# Fitting a minibinder to the strand edge of a Helicobacter Sua5 family protein

An exposed β-strand edge poses a double chemical problem: its backbone needs hydrogen-bond partners in register, and the hydrophobic side chains beside it need a complementary surface. That was the site presented to a 63-residue minibinder by a Sua5/YciO/YrdC/YwlC family protein from an unclassified Helicobacter. None of these binders was made or assayed; structures and binding effects alike were computed.

Target sequence: MKDLVYLAQTDTTLGLLSQSEVLLNKAKDAPLTKNLLKQFSDFDKARIPKAFKFYVRRASKSSFIVKGSSFRISKDKKFNRFLKFFESGLYSSSANLHKKEFSLEFAKSVADVYVIDERGLSECRASKIYKLSASKIKRVR

Starting binder: MINEEALNLLKNLLASNEDWDYYADEDAAVLIKHFRKDGKRFKIEIYQFPGSKKIIIKIKEVE

Modelled complex:
Amino acid sequence: MKDLVYLAQTDTTLGLLSQSEVLLNKAKDAPLTKNLLKQFSDFDKARIPKAFKFYVRRASKSSFIVKGSSFRISKDKKFNRFLKFFESGLYSSSANLHKKEFSLEFAKSVADVYVIDERGLSECRASKIYKLSASKIKRVR
Amino acid sequence: MINEEALNLLKNLLASNEDWDYYADEDAAVLIKHFRKDGKRFKIEIYQFPGSKKIIIKIKEVE
């Protein structure tokens, strides 16, 4: 099945999303092996260390790093109308060329599909990032 | 021109094929589906503008 690049308003910022991590990196002219954030609409779809399930469940607009892999549980009701259809989640990245300012024109040029809810397509604040280990939480941004 | 391959892929990803309404003319093709959640009704539209390879998915609450 062919993978697509989606442009959508996420729980934090306008993002590019795909089932393919490589495809997103290519679209942004980033290293193809760069590890990207994976977003899930539901807590149970992500694998979360037992010690942190309560904390992660209550967090909003926050990203977490576990063993070098990044994920975020979206609490955004509008974005989740779309995200819920992806049982394995979606890789996501900011909607800008690597190290360049946001450009809606660029974002639209690289996406195959525009996903629109009542908010339209606009830029939002970046998420907080936390690194998780078996028993520790560290904010890295 | 309509990208039927991409439309079929999205149709299959986003829900049951049997529930979609389809409308097409020379200007546009639109796939429409409704669903209910938490006592509210939502509409999904998948469509493509004439002359564009880009596809639009709109998912909005309706009456």
């Amino acid at each position: 099945m062919k993978d697509l690049v989606y442009l959508a308003q996420t729980d934090t910022t306008l993002g590019l999303l795909s089932q393919s991590e490589v495809l997103l990196n290519k679209a942004k002219d980033a290293p193809l092996t760069k590890n990207l954030l994976k977003q899930f609409s539901d807590f149970d779809k992500a694998r979360i260390p037992k010690a942190f399930k309560f904390y992660v469940r209550r967090a909003s607009k926050s990203s977490f790093i576990v063993k070098g892999s990044s994920f975020r549980i979206s609490k955004d009701k509008k974005f989740n109308r779309f995200l819920k259809f992806f049982e394995s989640g979606l890789y996501s990245s900011s909607a800008n060329l690597h190290k360049k300012e946001f450009s809606l024109e660029f974002a639209k040029s690289v996406a195959d599909v525009y996903v629109i809810d009542e908010r339209g397509l606009s830029e939002c604040r970046a998420s907080k990032i936390y690194k998780l280990s078996a028993s520790k939480i560290k904010r890295v941004r | 021109m309509i990208n039927e391959e991409a439309l079929n892929l999205l149709k299959n990803l986003l829900a049951s094929n049997e529930d979609w309404d389809y409308y097409a003319d020379e200007d546009a093709a639109v796939l429409i589906k409704h669903f209910r959640k938490d006592g509210k009704r939502f509409k999904i539209e998948i469509y493509q503008f004439p002359g564009s390879k880009k596809i639009i998915i709109k998912i909005k609450e309706v009456e």

In the starting model, binder strand 4 paired with target D112, Y114 and I116. Binder helix 1 lay against target M1, L4, Y6, F82 and F85, while binder K54 hydrogen-bonded to the backbone of target K108, S109 and A111. Each candidate was compared with the baseline, the best design up to that point. Residues belong to the binder unless marked as the target's.

## 1. L14M/I57L

L14, in helix 1, rested on target F82 and F85; I57, in strand 4, met target V113 and V115. In silico, L14M/I57L left affinity about the same, and the baseline stood.

M14 let go of both rings, while L57 kept the strand pairing and traded target V113 for F82. One mutation may have offset the other.

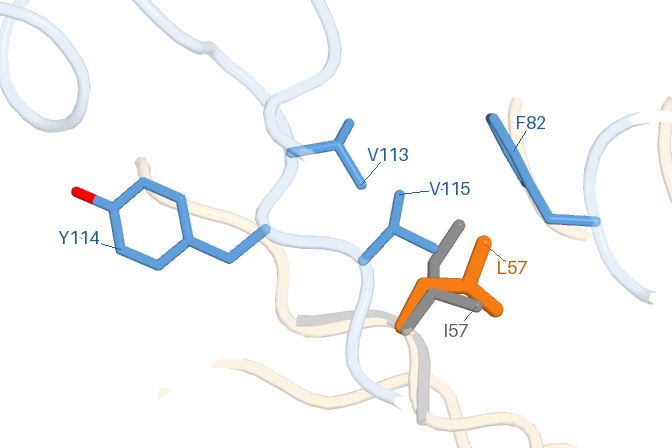
I57L among target F82, V113, Y114 and V115, with the old side chain gray, the new one orange and target residues blue. Dashes in these pictures mark polar contacts in a single prediction; the text goes by what most predictions agree on, which may be fewer bonds.

## 2. L9I/K11S

In helix 1, L9 touched target M1 and L4, whereas K11 had no lasting partner. My guess from the models was that L9I/K11S strengthened binding, and it became the baseline.

The binder shifted, placing I9 against target M1 and K2, E5 against target K2, and K58 against target I116, while L14 left target F82. S11 stayed out of contact. The helix may have seated better, but neither mutation could be credited alone.

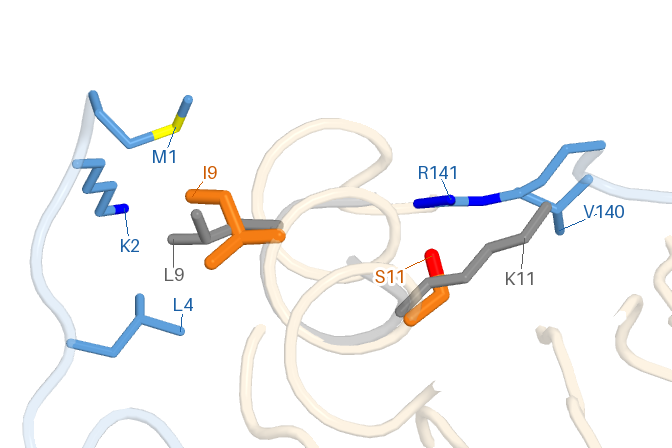
L9I/K11S near target M1, K2 and L4, with the old binder superposed on the new pose.

## 3. D25L/I56E

D25, in strand 1, had no stable target contact; I56, in strand 4, lay across target Y114 and I116. For binding, D25L/I56E was predicted to be detrimental, and it was dropped.

E56 reached the same residues and L25 reached none. A carboxylate probably suited that hydrophobic surface poorly, although D25L may have contributed.

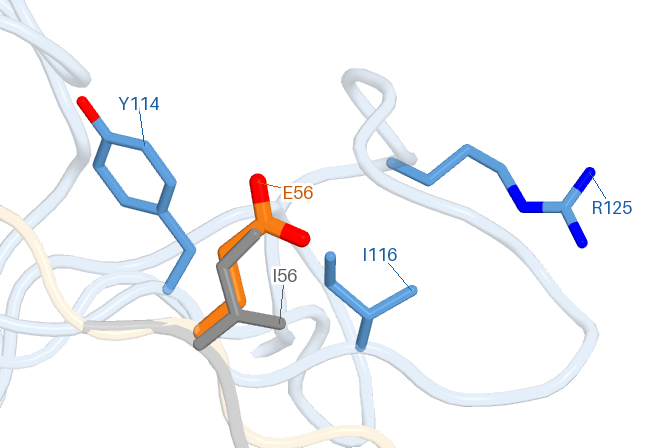
I56E with target Y114, I116 and R125.

## 4. L14A/Q48R

L14 still leaned on target F85, while Q48, in strand 3, was off the interface. As modelled, the L14A/Q48R variant bound less tightly than the baseline and was set aside.

A14 only grazed the ring, and R48 found no partner. Helix 1 gained hydrogen bonds to the backbone of target K2 but lost packing on target K2 and L4. I suspect alanine was too small to brace the helix, though the pair did not isolate that.

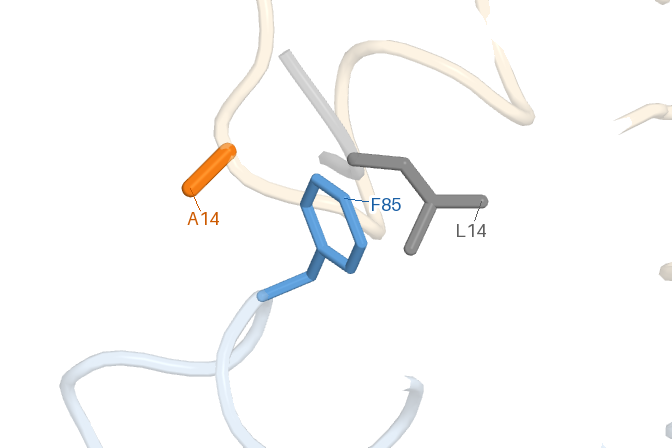
L14A beside target F85, with the old binder superposed on the new pose.

## 5. A24G/K43R

A24, in strand 1, brushed target I137; K43, in strand 3, made no persistent contact. With A24G/K43R installed, the binder was predicted to be about equivalent, so the baseline stayed.

Neither new residue engaged the target. Strand 4 lost some contacts, including the hydrogen bond from I59 to target I116, and the structure did not explain why this was tolerated.

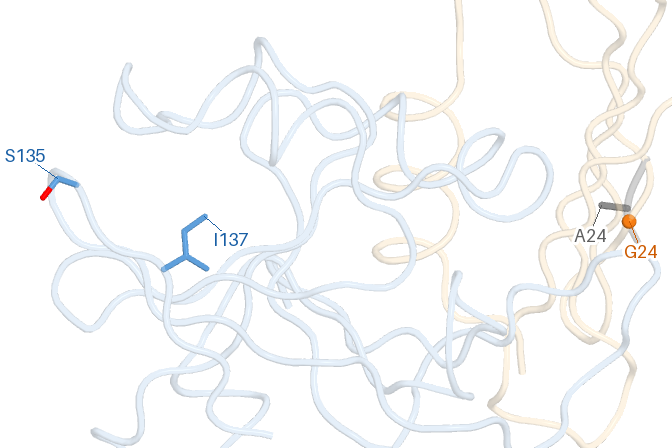
A24G near target S135 and I137.

## 6. I55V/K58R

Both positions lay in strand 4, where I55 paired with target D112 and Y114 and pressed on target V113, and K58 touched target I116. Here was a pair that worsened computed binding and was not kept.

V55 preserved the backbone bonds but no longer reached target V113. R58 still met target I116, while K60 lost target D117. The missing methyl group was a plausible cause, without ruling out the arginine.

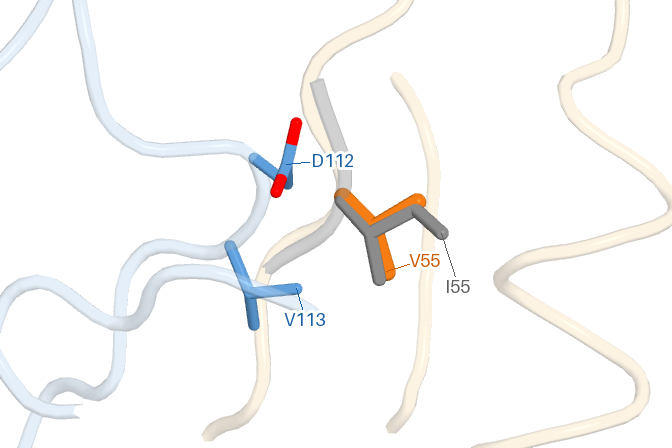
I55V beside target D112 and V113.

## 7. L10M

L10, in helix 1, nestled among target L4, Y6 and V113. In silico, L10M lowered affinity, so leucine stayed.

M10 held none of those contacts, and the binder shifted. Branched leucine probably filled this hollow better than flexible methionine could.

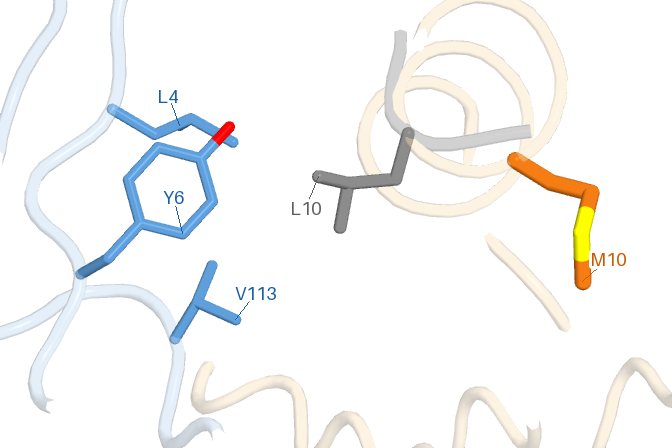
L10M among target L4, Y6 and V113.

## 8. Y23D/E45L

Neither Y23 in strand 1 nor E45 in strand 3 consistently touched the target. My reading of the prediction was that Y23D/E45L weakened binding, and it was discarded.

The new residues also made no contact, yet E5 lost target K2 and K60 lost target D117 and E118. Aspartate is a poor strand former, so the binder's sheet may have been disturbed.

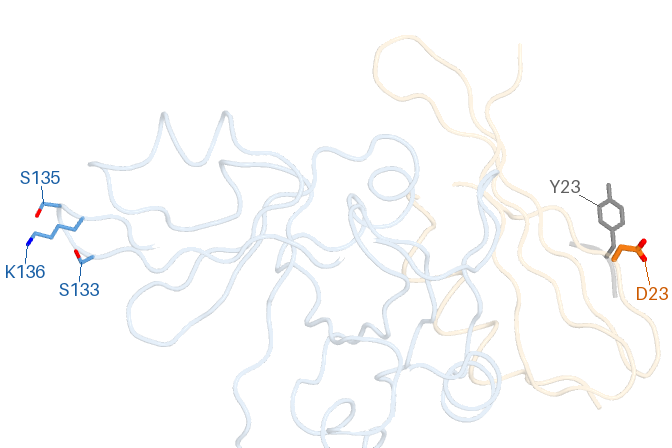
Y23D with target S133, S135 and K136.

## 9. D19E

D19 sat in a loop without a regular target partner. For binding, D19E was computed to be detrimental, and aspartate was retained.

E19 was equally unengaged. The pose moved, but the contacts offered no explanation.

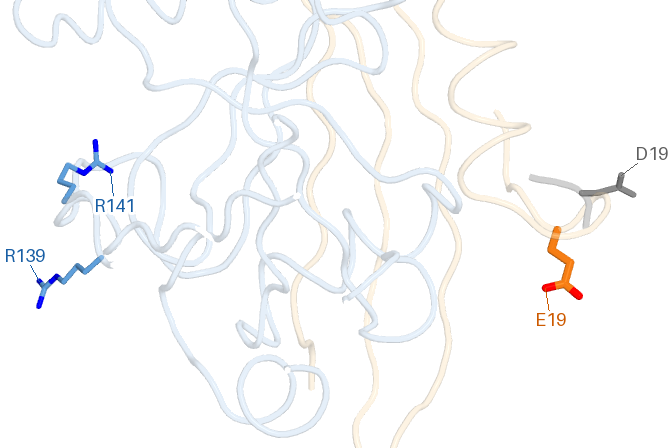
D19E with target R139 and R141.

## 10. E61H

E61, in strand 4, hydrogen-bonded through its backbone to target E118. Taken alone, the E61H variant was expected to bind about as tightly as the baseline, which stayed in place.

H61 made the same bond, presumably because a main-chain interaction asks little of the side chain.

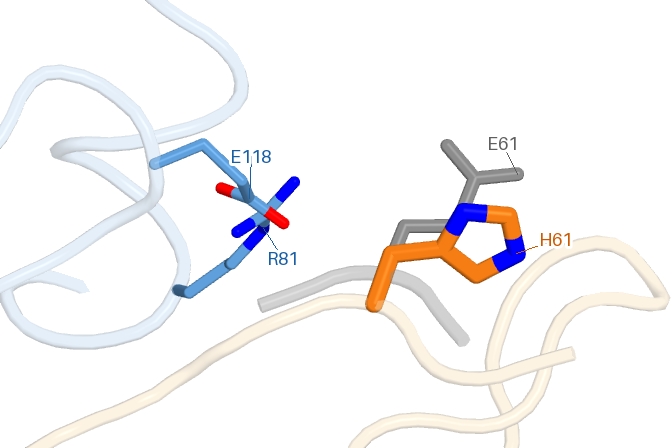
E61H near target R81 and E118.

## 11. E5L

E5, early in helix 1, lay against target K2. With E5L installed, the design was predicted to be an inferior binder and went no further.

Both L5 and I9 were now out of contact with target K2. The glutamate's negative charge may have helped hold that lysine near the helix.

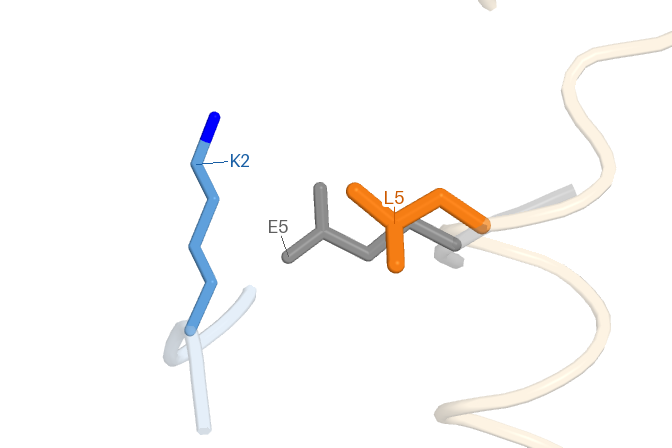
E5L beside target K2.

## 12. I9Y

I9, in helix 1, touched target M1 and K2. This time the mutation, I9Y, improved predicted binding, and it joined K11S in the new baseline.

Y9 covered target M1 and L4 and hydrogen-bonded to target Q19. As the binder resettled, E5 and A6 met target M1 and L13 met target F85, while F35 and I44 released target K84 and F85, respectively. Tyrosine likely suited this spot by combining a broad hydrophobic face with a polar tip.

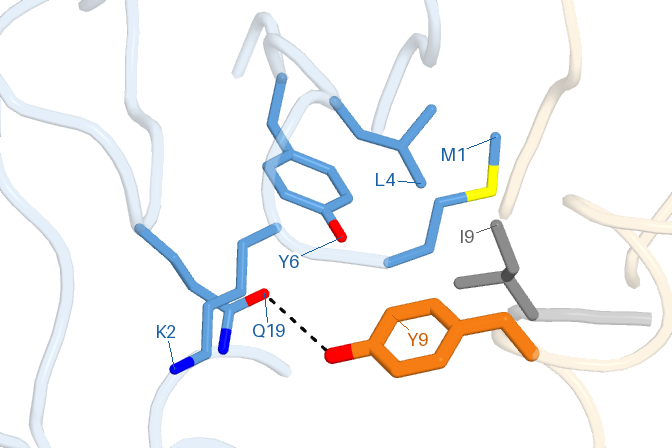
I9Y among target M1, K2, L4, Y6 and Q19.

## 13. K53N

K53, in the loop before strand 4, only skimmed target D112. In silico, K53N lowered affinity, and lysine stayed.

N53 made a similarly faint contact, while A6 lost target M1 and L13 lost target F85. Losing a longer-range attraction to the aspartate may have mattered, though the local contacts said little.

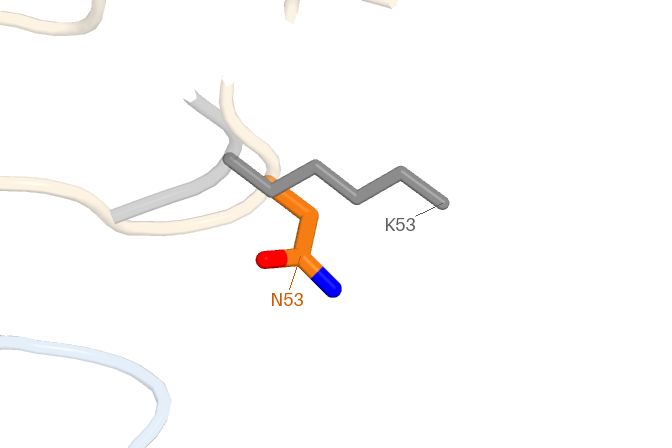
K53N, with no target residue near enough to be drawn.

## 14. I59V

I59, in strand 4, fitted against target R81 and F82, its backbone bonded to target R81 and I116. My guess from the calculation was that I59V weakened binding, and the baseline was unchanged.

V59 kept those bonds but lost target F82, and I56 slipped off target I116, although I44 regained target F85. Valine was probably too short to reach the ring.

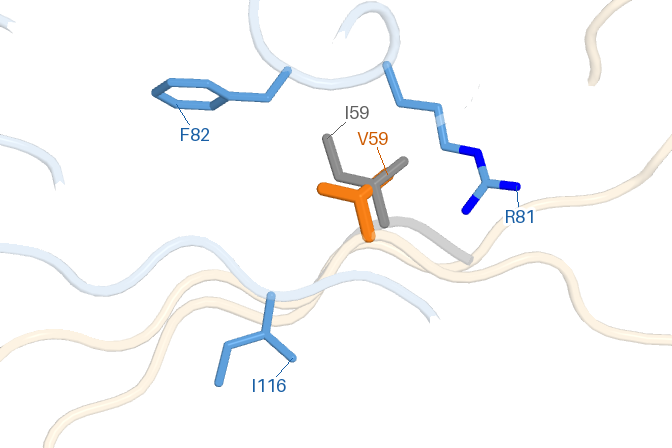
I59V with target R81, F82 and I116.

## 15. A29Q/F49K

A29 in strand 2 and F49 in a loop both lacked sustained target contacts. For binding, A29Q/F49K was modelled as detrimental and was not carried forward.

Q29 stayed clear of the target, K49 just brushed target Y114, and I56 lost target I116. Either mutation might have altered the binder's own packing.

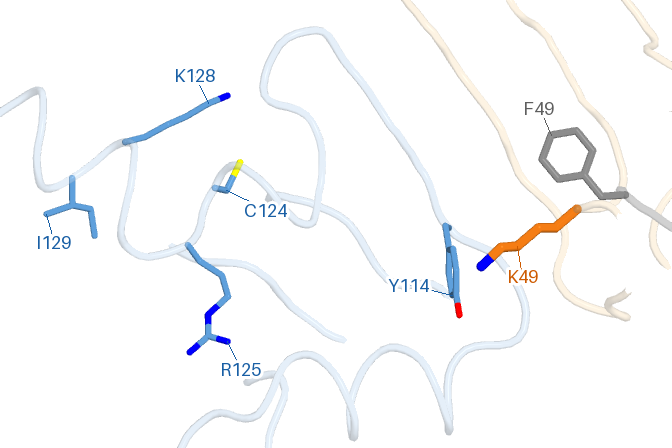
F49K near target Y114, C124, R125, K128 and I129.

## 16. F49V/I59V

F49 had no firm target partner, whereas I59 sat against target R81 and F82. The F49V/I59V variant was expected to bind less tightly than the baseline and was dropped.

V49 made no contact, V59 again lost target F82, and L13 left target F85. Since I59V was unfavorable alone, it may have been enough to explain this result.

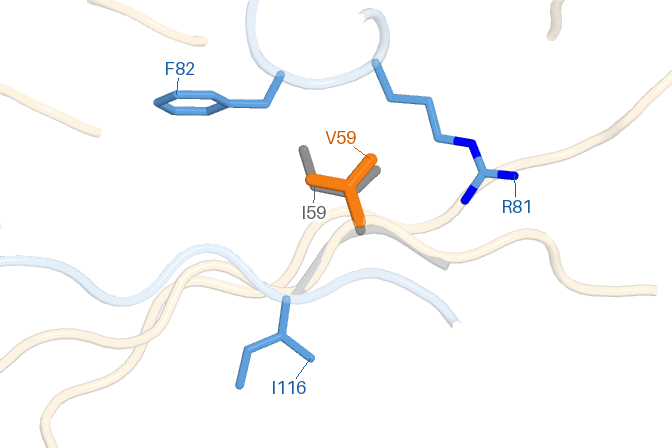
I59V in the double mutant, beside target R81, F82 and I116.

## What this target wants from a binder

The best design was candidate 12, carrying L9Y/K11S relative to the start. Its predicted binding was far better than the starting binder's, and its interface was modelled with confidence.

Final binder: MINEEALNYLSNLLASNEDWDYYADEDAAVLIKHFRKDGKRFKIEIYQFPGSKKIIIKIKEVE

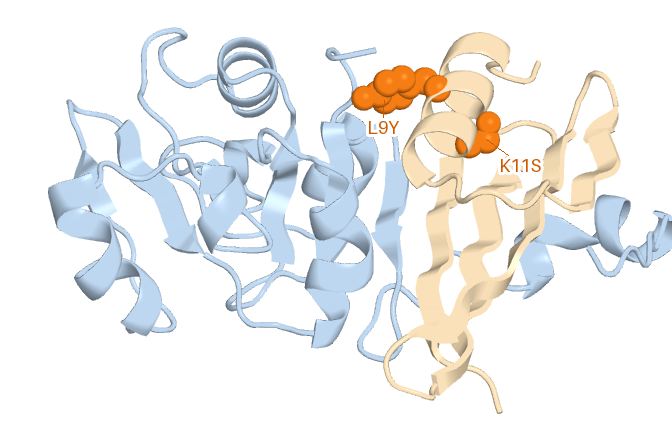
The final complex, with the target pale blue, the binder pale orange and the L9Y/K11S side chains as orange spheres.

The predictions favored a strand paired with target D112, Y114 and I116, with K54 bonding to the neighboring target backbone. Isoleucine suited positions 55, 56, 57 and 59, most clearly 59, where it reached target F82. On the helix, they favored tyrosine at 9 for target M1, L4 and Q19, leucine at 10 for target L4 and Y6, and glutamate over leucine at 5. Leucines at 13 and 14 covered target F85, while position 61 tolerated histidine.

The models argued against valine at 59 and methionine at 10 and, from paired mutations only, against shrinking 14 or 55 or putting an acid at 56. They also favored keeping loop residues D19 and K53, despite their having little or no direct contact with the target.